Researcher: The target is a HEAT repeat domain-containing protein from Candidatus Uhrbacteria, and the binder is a nanobody.

Target sequence: MPRQQTGEEETYEAFRERVFGPAYMVWHEGGPDTERIRAITDPQERQQTEKMLMRGVTQERDADAIRAWEVFDPQKGVQVILSVFDQGERGGYMAALAQFLLDHNRQATDQEKAMYREMIIGSITGDRGIYALDTLIAARHLPIDTDVVDALLERVAHAPGYLTRYHAADSLLELGHIEPKGIAQHAEIFSLIVPRLDIHQKELKPNQSDWERHQKAADLLRALLPL

Starting nanobody: QVQLVESGGGLVQPGGSLRLSCAASGFTIRDAIMYWVRQAPGKGPEWLSHMRGNSGSAKYTDSVKGRFTISRDNAKNTLYLQMNSLKPDDTAVYYCVALLADPTGYDYWGQGTQVTVSS

Predicted starting complex, target first:
């Protein structure tokens, strides 16, 4: 186990484990261990943590660092995030930055707030690539309303990839506080979103029957929600 | 030409360990979100864990948290799942799945490898 007292510079990966908790652990909201962060009171340790959290946002593009800022010092987090925020960039990372600004930038105008929300919702249906999952997960933390619900339901009904349907459905359950947790625990709905697989190749493209199943899953999920 | 080939499955006693491997070709795993998914008899595929490309940040479902570890070797273009403290409920076919940055939005699946936890 790496030693933190040997004088060697801490890597970002070691910092994550020390401050956020083991990287392989999964939280329901998908974030760092807030109790660890709150426990950092030593001024020298806080200064080092701040530097590494700044690196996490500005260099590593680490969505968990964004959530860590919320607990560590949300007002300084706003300053750091504004320094790299690009309203023209699409994707889950910028959506996570927009979510933080929506929650914590007390100086945001109504126009800026509407833009942040639009970026988050637009990323649900438009995001591809390495940040697609962050967008779907971040959505579960928005205030529940028809825009976010409709965007997630569109992903359940129309996403060609199973994992997108899976995470969109999970986020809908979390938004609605629906028990039991996890789409896999909702057998009827889950059976409607599972893929057809070729045992030696990639997921089969959805056919008309598949799209009908996915739409039925979306309809059942909507019926569970308090809207 | 995307291919994912899992290996490392087998029969193991409760409390035992296995390490699964997934050799990827036709793309660079650092450019994808890499997943482990399992399918138990009579059930649909369940997400277990994924790893983000650039950061290597990992997430886990509750039932495997603390017992399973996703990792990768970018030089070998290979994803791993270290499974410890295995339980009979972990019996399933385990799939490596890739989500690529392309406009189709399709997932790419391996052939699967069987894990059986039985005394």
């Amino acid at each position: 186990m790496p030693r933190q007292q040997t004088g060697e510079e801490e890597t970002y990966e070691a910092f994550r484990e020390r401050v956020f908790g083991p990287a392989y652990m999964v939280w329901h909201e998908g974030g760092p261990d807030t109790e660890r962060i709150r426990a950092i009171t030593d001024p020298q340790e806080r200064q080092q943590t701040e530097k590494m959290l700044m690196r996490g946002v500005t260099q590593e593009r680490d969505a968990d660092a964004i959530r860590a800022w919320e607990v560590f010092d949300p007002q300084k987090g706003v300053q750091v995030i504004l320094s790299v925020f690009d309203q023209g960039e699409r994707g889950g990372y910028m959506a996570a930055l927009a979510q933080f600004l929506l929650d914590h930038n007390r100086q945001a105008t109504d126009q800026e707030k509407a833009m942040y929300r639009e970026m988050i919702i637009g990323s649900i249906t438009g995001d591809r690539g390495i940040y697609a999952l962050d967008t779907l997960i971040a959505a579960r933390h928005l205030p529940i309303d028809t825009d976010v619900v409709d965007a997630l339901l569109e992903r359940v009904a129309h996403a060609p990839g199973y994992l997108t349907r899976y995470h969109a459905a999970d986020s809908l359950l979390e938004l609605g506080h629906i028990e039991p947790k996890g789409i896999a625990q909702h057998a009827e709905i889950f059976s409607l979103i599972v893929p057809r697989l070729d045992i030696h190749q990639k997921e089969l493209k959805p056919n008309q029957s598949d799209w009908e199943r996915h739409q039925k899953a979306a309809d059942l999920l909507r019926a569970l929600l308090p809207l | 030409q995307v291919q994912l080939v899992e290996s490392g499955g087998g029969l193991v006693q409760p409390g035992g360990s296995l390490r699964l491997s997934c050799a990827a070709s036709g793309f660079t795993i650092r450019d994808a979100i890499m997943y482990w998914v399992r399918q138990a008899p009579g059930k649909g595929p369940e997400w277990l864990s994924h790893m983000r490309g650039n950061s290597g940040s990992a997430k886990y479902t509750d039932s495997v948290k603390g017992r399973f570890t996703i990792s990768r070797d970018n030089a070998k273009n290979t994803l791993y799942l270290q499974m410890n403290s295995l339980k009979p409920d972990d019996t399933a076919v385990y799939y490596c799945v890739a989500l690529l940055a392309d406009p189709t939005g399709y997932d790419y699946w391996g052939q699967g490898t069987q894990v059986t936890v039985s005394s």

Where do they meet?

Modeller: On a patch of target helices and loops. Every structure and binding outcome here is computed, not measured. Numbering runs sequentially along each chain, without an antibody scheme.

The binder's Tyr35, Val97 and Asp107 gather around target Leu163. Framework residues Pro45 and Trp109 lie against target Tyr162, and Trp47 against target Tyr166 and His167. The binder's Ile33 and His50 meet target Ile130 and Leu133 respectively, while Arg52 forms a salt bridge with target Asp134.

Researcher: The first round combines p.Tyr35Lys in CDR1 with p.Gly105Ser and p.Asp107Leu in CDR3. What happens?

Modeller: Computed binding drops sharply. Originally, Tyr35 and Asp107 touch target Leu163, and Gly105 shares a backbone hydrogen bond with target Gly161. The variant cannot be placed reliably, so its contacts are unknown. A charge beside hydrophobic Leu163 may be costly, but no edit is isolated.

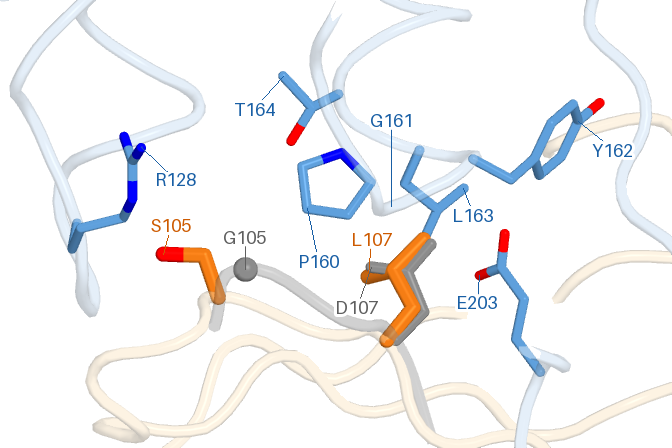
p.Asp107Leu and p.Gly105Ser on the earlier pose near target Gly161 and Leu163, with old side chains gray, new ones orange and target residues blue. Only one of the repeated predictions is pictured each time, with dashes for its possible hydrogen bonds; only those that persist from model to model count as bonds in the text.

Researcher: From the start again, what about p.Val97Tyr and p.Asp107Gln in CDR3?

Modeller: The pair is predicted to destabilize the complex greatly. Both original residues rest against target Leu163, and larger replacements may crowd it, though there is no dependable pose to check.

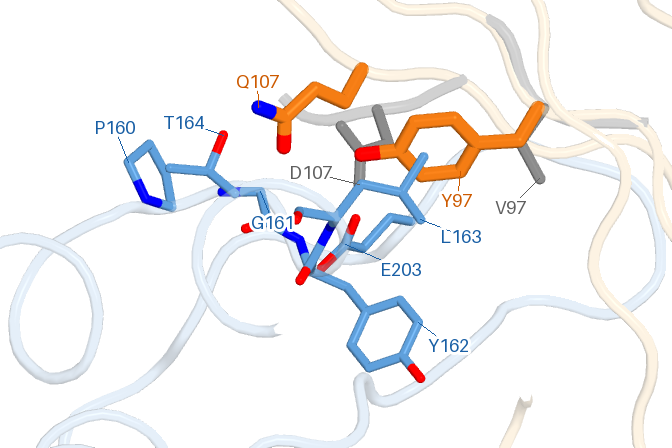
p.Asp107Gln and p.Val97Tyr on the earlier pose near target Tyr162 and Leu163.

Researcher: And p.Ile33Lys in CDR1, with p.Ala101Val and p.Asp107Asn in CDR3?

Modeller: This is expected to be a weaker binder. It shifts, with Lys33 meeting target Glu29 instead of Ile130, and Val101 reaching target Trp27 and His28. Asn107 hydrogen-bonds to target Glu203, giving up aspartate's bonds to the backbone of Tyr162 and Leu163. The new contacts apparently fail to compensate.

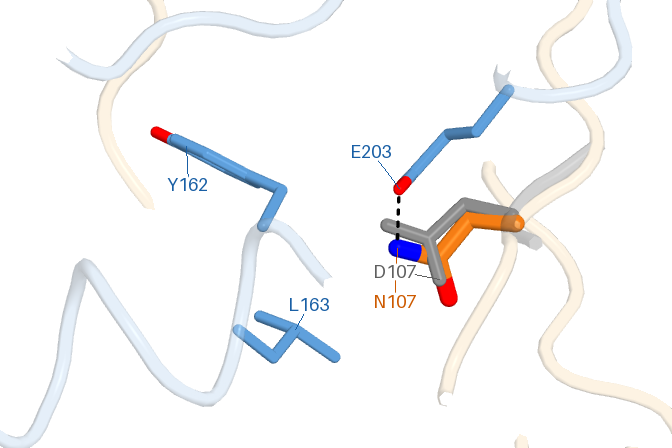
p.Asp107Asn near target Leu163 and Glu203, with the old binder laid onto the new pose.

Researcher: What does p.Asp107Ile do alone?

Modeller: It is predicted to weaken binding. Isoleucine removes a negative charge near target Glu203, but loses those hydrogen bonds and only grazes target Tyr162, Leu163 and Glu203. A bulky, branched side chain probably fits poorly here.

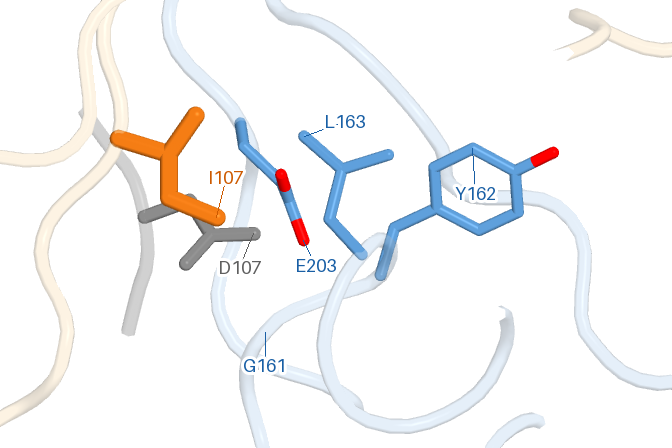
p.Asp107Ile beside target Tyr162, Leu163 and Glu203.

Researcher: How about p.Asp31Leu, p.Asn54Arg and p.Pro103Gln, one in each CDR?

Modeller: Computed binding stays about level. Positions 31 and 103 still just brush target Ile130 and Arg128 respectively, and position 54 loses its faint touch on Ile130. These side chains seem peripheral, although the pose moves.

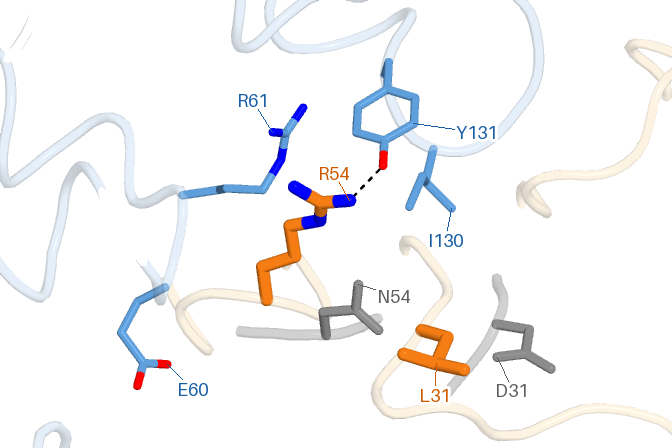
p.Asn54Arg and p.Asp31Leu near target Ile130 and Tyr131.

Researcher: What comes of p.Arg52Asn in CDR2?

Modeller: Predicted binding is essentially unchanged. The salt bridge to target Asp134 becomes a hydrogen bond, and the binder's Lys59 settles against target Ile137. The charge pair appears dispensable.

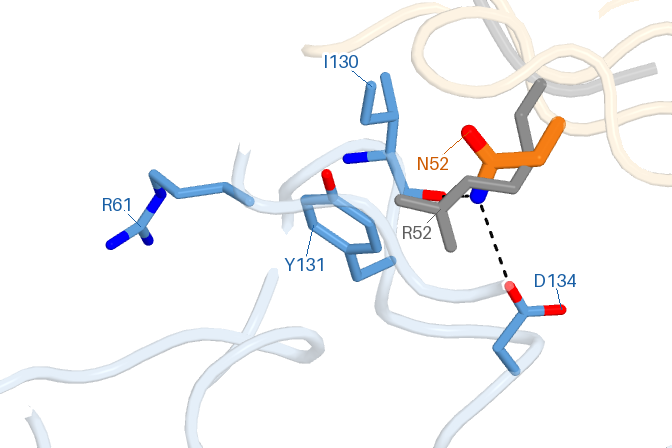
p.Arg52Asn beside target Asp134.

Researcher: And p.Arg52Tyr and p.Ala58Gly in CDR2, with p.Leu99Tyr in CDR3?

Modeller: The complex is predicted to be about as stable, so the start remains the best design so far. Tyr52 hydrogen-bonds to target Asp134, and Gly58 skims target Trp27. Unlike Leu99, Tyr99 reaches target Arg128 and Leu133, yet the added contacts bring no net gain.

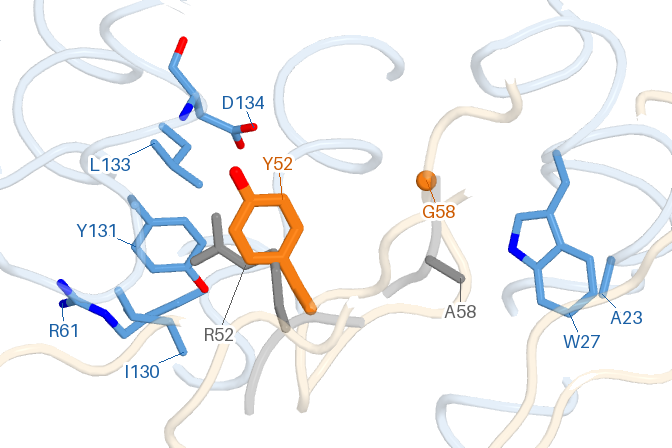
p.Arg52Tyr and p.Ala58Gly with target Asp134 and Trp27.

Researcher: What about p.Leu99Met alone?

Modeller: It is predicted to strengthen binding, giving a new best design so far. Leucine has no lasting target contact, whereas methionine nestles against target Gly129, Ile130 and Leu163. Its flexible, unbranched chain plausibly reaches nonpolar surface that leucine misses. As the pose adjusts, the binder's Ile33 gains target Leu133, and Tyr35 hydrogen-bonds to target His167.

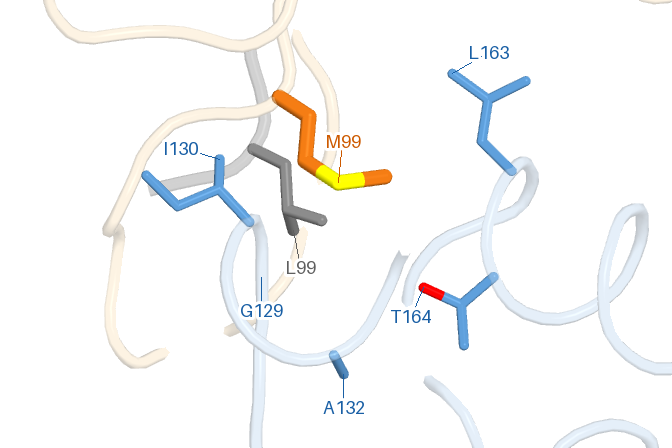
p.Leu99Met among target Gly129, Ile130 and Leu163.

Researcher: On that design, what do p.Ala58Val and p.Met99Glu do?

Modeller: Computed binding goes down. Glu99 trades methionine's nonpolar contacts for a salt bridge with target Arg128, Val58 touches target Trp27 less than alanine does, and Tyr35 loses target His167. Charge seems a poor substitute for that packing, though either edit could contribute.

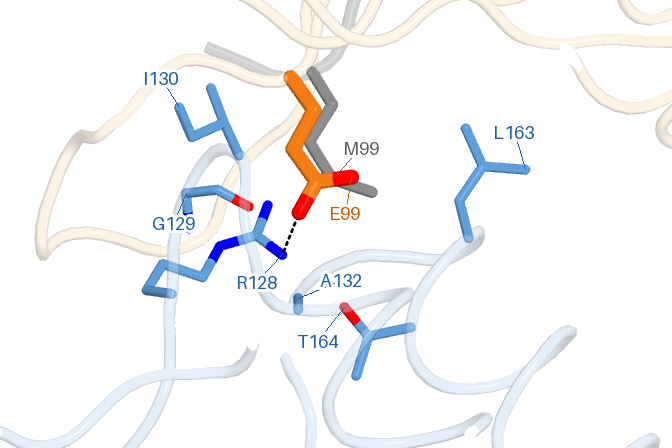
p.Met99Glu near target Arg128, Ile130 and Leu163.

Researcher: Keeping Met99, what follows from p.Arg52Asn with p.Tyr106Leu in CDR3?

Modeller: They are predicted to stabilize the complex, and both carry forward. Leu106 keeps tyrosine's contacts with target Pro160 and Lys205, exchanging Pro206 for Leu204. Asn52 hydrogen-bonds to target Asp134, and Gly105 gains a backbone bond to target Gly161. Since p.Arg52Asn alone is neutral in the starting design, leucine may help CDR3 settle, but it is never tested separately.

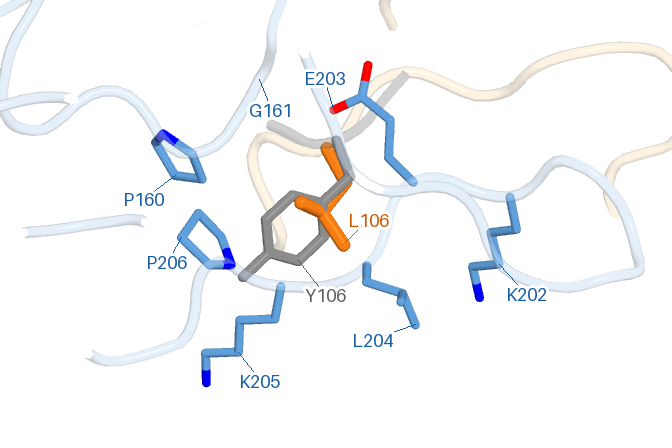
p.Tyr106Leu beside target Pro160, Leu204 and Lys205.

Researcher: The next round adds p.His50Leu in CDR2, with p.Ala101Lys and p.Asp107Ala. How does it fare?

Modeller: Computed binding goes up, making this the best design so far. Leu50 retains histidine's contact with target Leu133, and Lys101 remains marginal. Ala107 lies against target Glu203 and pairs with its backbone, while Pro103 gains a backbone bond to target Arg128. Alanine may relieve charge repulsion without adding bulk, although the credit belongs to the edits jointly.

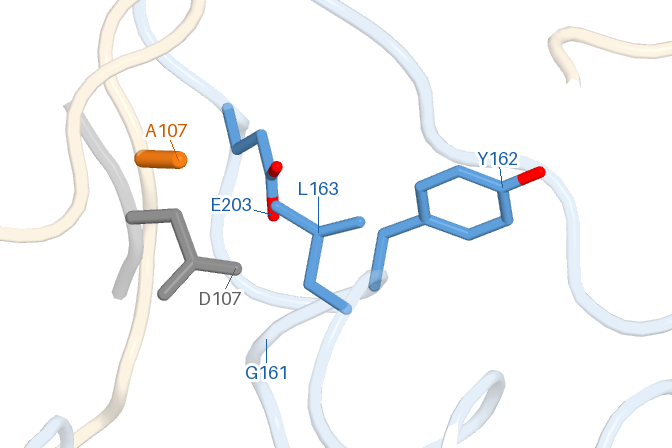
p.Asp107Ala beside target Leu163 and Glu203.

Researcher: From there, what about p.Asp31Ser, p.Ala107Leu and, also in CDR3, p.Tyr108Leu?

Modeller: This is expected to be a much weaker binder. Leu107 keeps the backbone pairing and reaches target Leu163, but Leu108 loses tyrosine's hydrogen bond to target Lys202. Ser31 hardly engages. The pose shifts, separating Ile33 from target Ile130 and Leu133 and breaking Tyr35's bond to target His167. Extra bulk at 107 may lever the binder out of place.

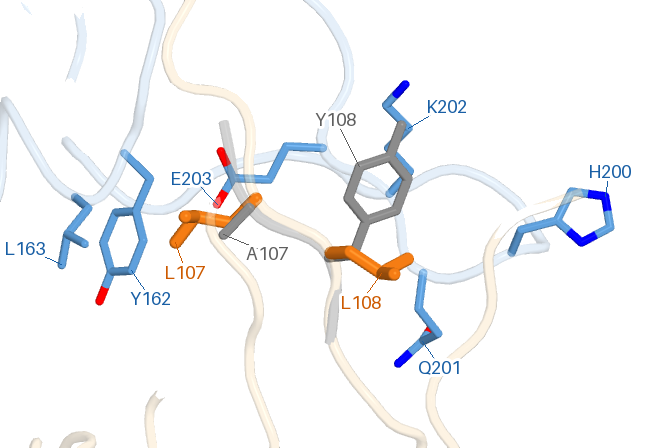
p.Ala107Leu and p.Tyr108Leu near target Lys202 and Glu203, with the old binder laid onto the new pose.

Researcher: What does p.Tyr35Pro do to the best design so far?

Modeller: It is predicted to weaken binding. Proline still touches target Leu163, but loses tyrosine's packing and hydrogen bond with target His167. The binder's Ile33 and Leu50 also leave target Leu133. Tyrosine's reach and hydroxyl probably matter, and proline may also strain the backbone.

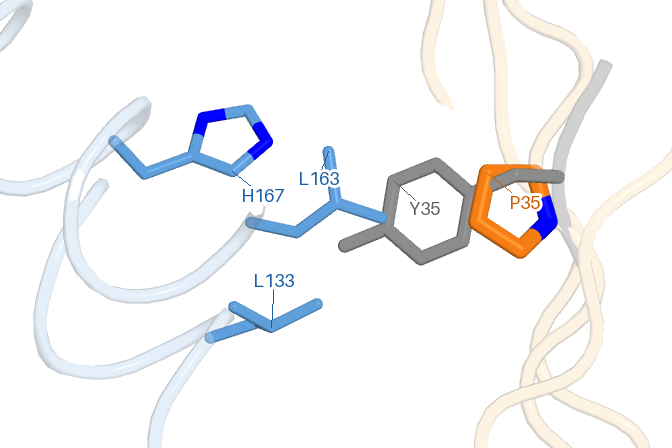
p.Tyr35Pro with target Leu133, Leu163 and His167.

Researcher: And p.Ile33Ala, with p.Leu100Val and p.Lys101Ile in CDR3?

Modeller: Computed binding falls. Ala33 loses isoleucine's hold on target Ile130 and Leu133, and Val100 loses a glancing contact. Ile101 now meets Ile130, but Met99 leaves it, and Pro103 loses its backbone bonds to target Arg128 and Gly129. Covering Ile130 from another position seems insufficient.

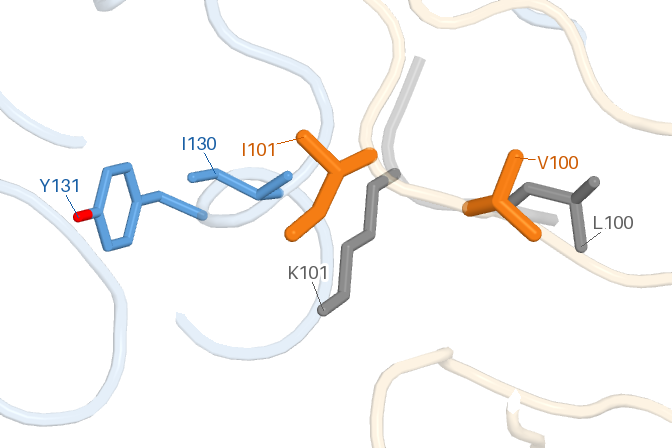
p.Lys101Ile and p.Leu100Val near target Ile130 and Tyr131.

Researcher: How do p.Tyr35Arg, p.Asn52Asp and p.Val97Asn fare together?

Modeller: They are predicted to destabilize the complex severely. No trustworthy pose emerges, so any explanation is tentative. Arg35 and Asn97 would put charged or polar groups by target Leu163, where tyrosine and valine sit, and Asp52 could repel target Asp134.

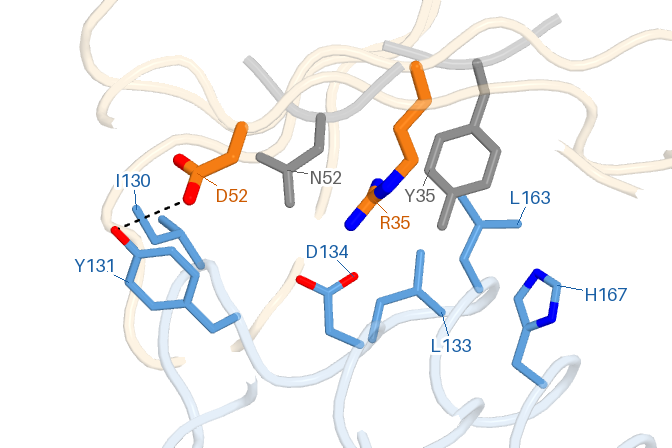
p.Tyr35Arg and p.Asn52Asp with target Asp134, Leu163 and His167.

Researcher: What about p.Ile33Met, p.Lys59His in CDR2, and p.Leu100Gly?

Modeller: A weaker binder is expected. Met33 keeps target Ile130 but not Leu133, and His59 moves from target Ile137 to target Trp27 and Leu133. Gly100 makes little contact, while Met99 loses target Ile130 and Pro103 loses its backbone bonds. Glycine may loosen CDR3, though its effect is not separable.

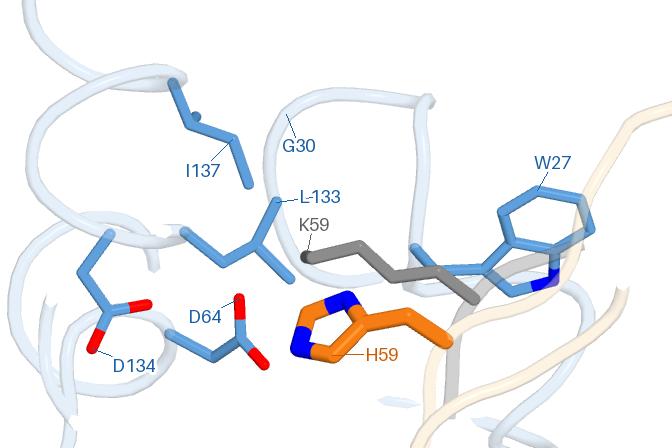
p.Lys59His near target Trp27, Leu133 and Ile137.

Researcher: Which design is best overall?

Modeller: The one carrying p.His50Leu, p.Arg52Asn, p.Leu99Met, p.Ala101Lys, p.Tyr106Leu and p.Asp107Ala. It is expected to be a much stronger binder than the start, and its interface is predicted with confidence.

Final sequence: QVQLVESGGGLVQPGGSLRLSCAASGFTIRDAIMYWVRQAPGKGPEWLSLMNGNSGSAKYTDSVKGRFTISRDNAKNTLYLQMNSLKPDDTAVYYCVAMLKDPTGLAYWGQGTQVTVSS

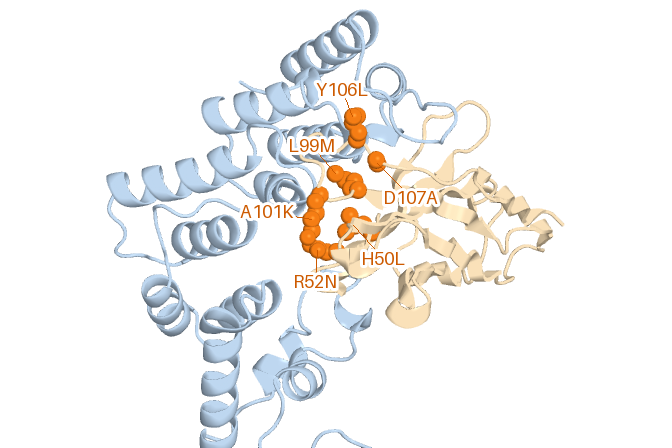
The final complex, with the target pale blue, the binder pale orange and side chains that differ from the start as orange spheres.

Researcher: So what does this target want from a binder?

Modeller: The predictions favor nonpolar cover over target Ile130, Leu133 and Leu163, supplied by the binder's Ile33, Tyr35, Leu50 and Met99. Single edits support flexible methionine at 99 and tyrosine at 35, which also hydrogen-bonds to target His167. Framework Pro45, Trp47 and Trp109 cover the area around target Tyr162 and Tyr166, but are never varied.

CDR3 adds backbone hydrogen bonds, from Pro103 to target Arg128 and Gly129, Thr104 to target Gly161, and Ala107 to target Glu203. Combined edits point to leucine at 106, a small uncharged residue at 107 and tyrosine at 108. Position 52 seems not to need a salt bridge.

The predictions disfavor proline at 35 and bulky isoleucine at 107. Less certainly, because those edits come in groups, they also argue against other large residues at 107, charges at 33, 35 or 99, shrinking Ile33, and making Val97 larger or polar.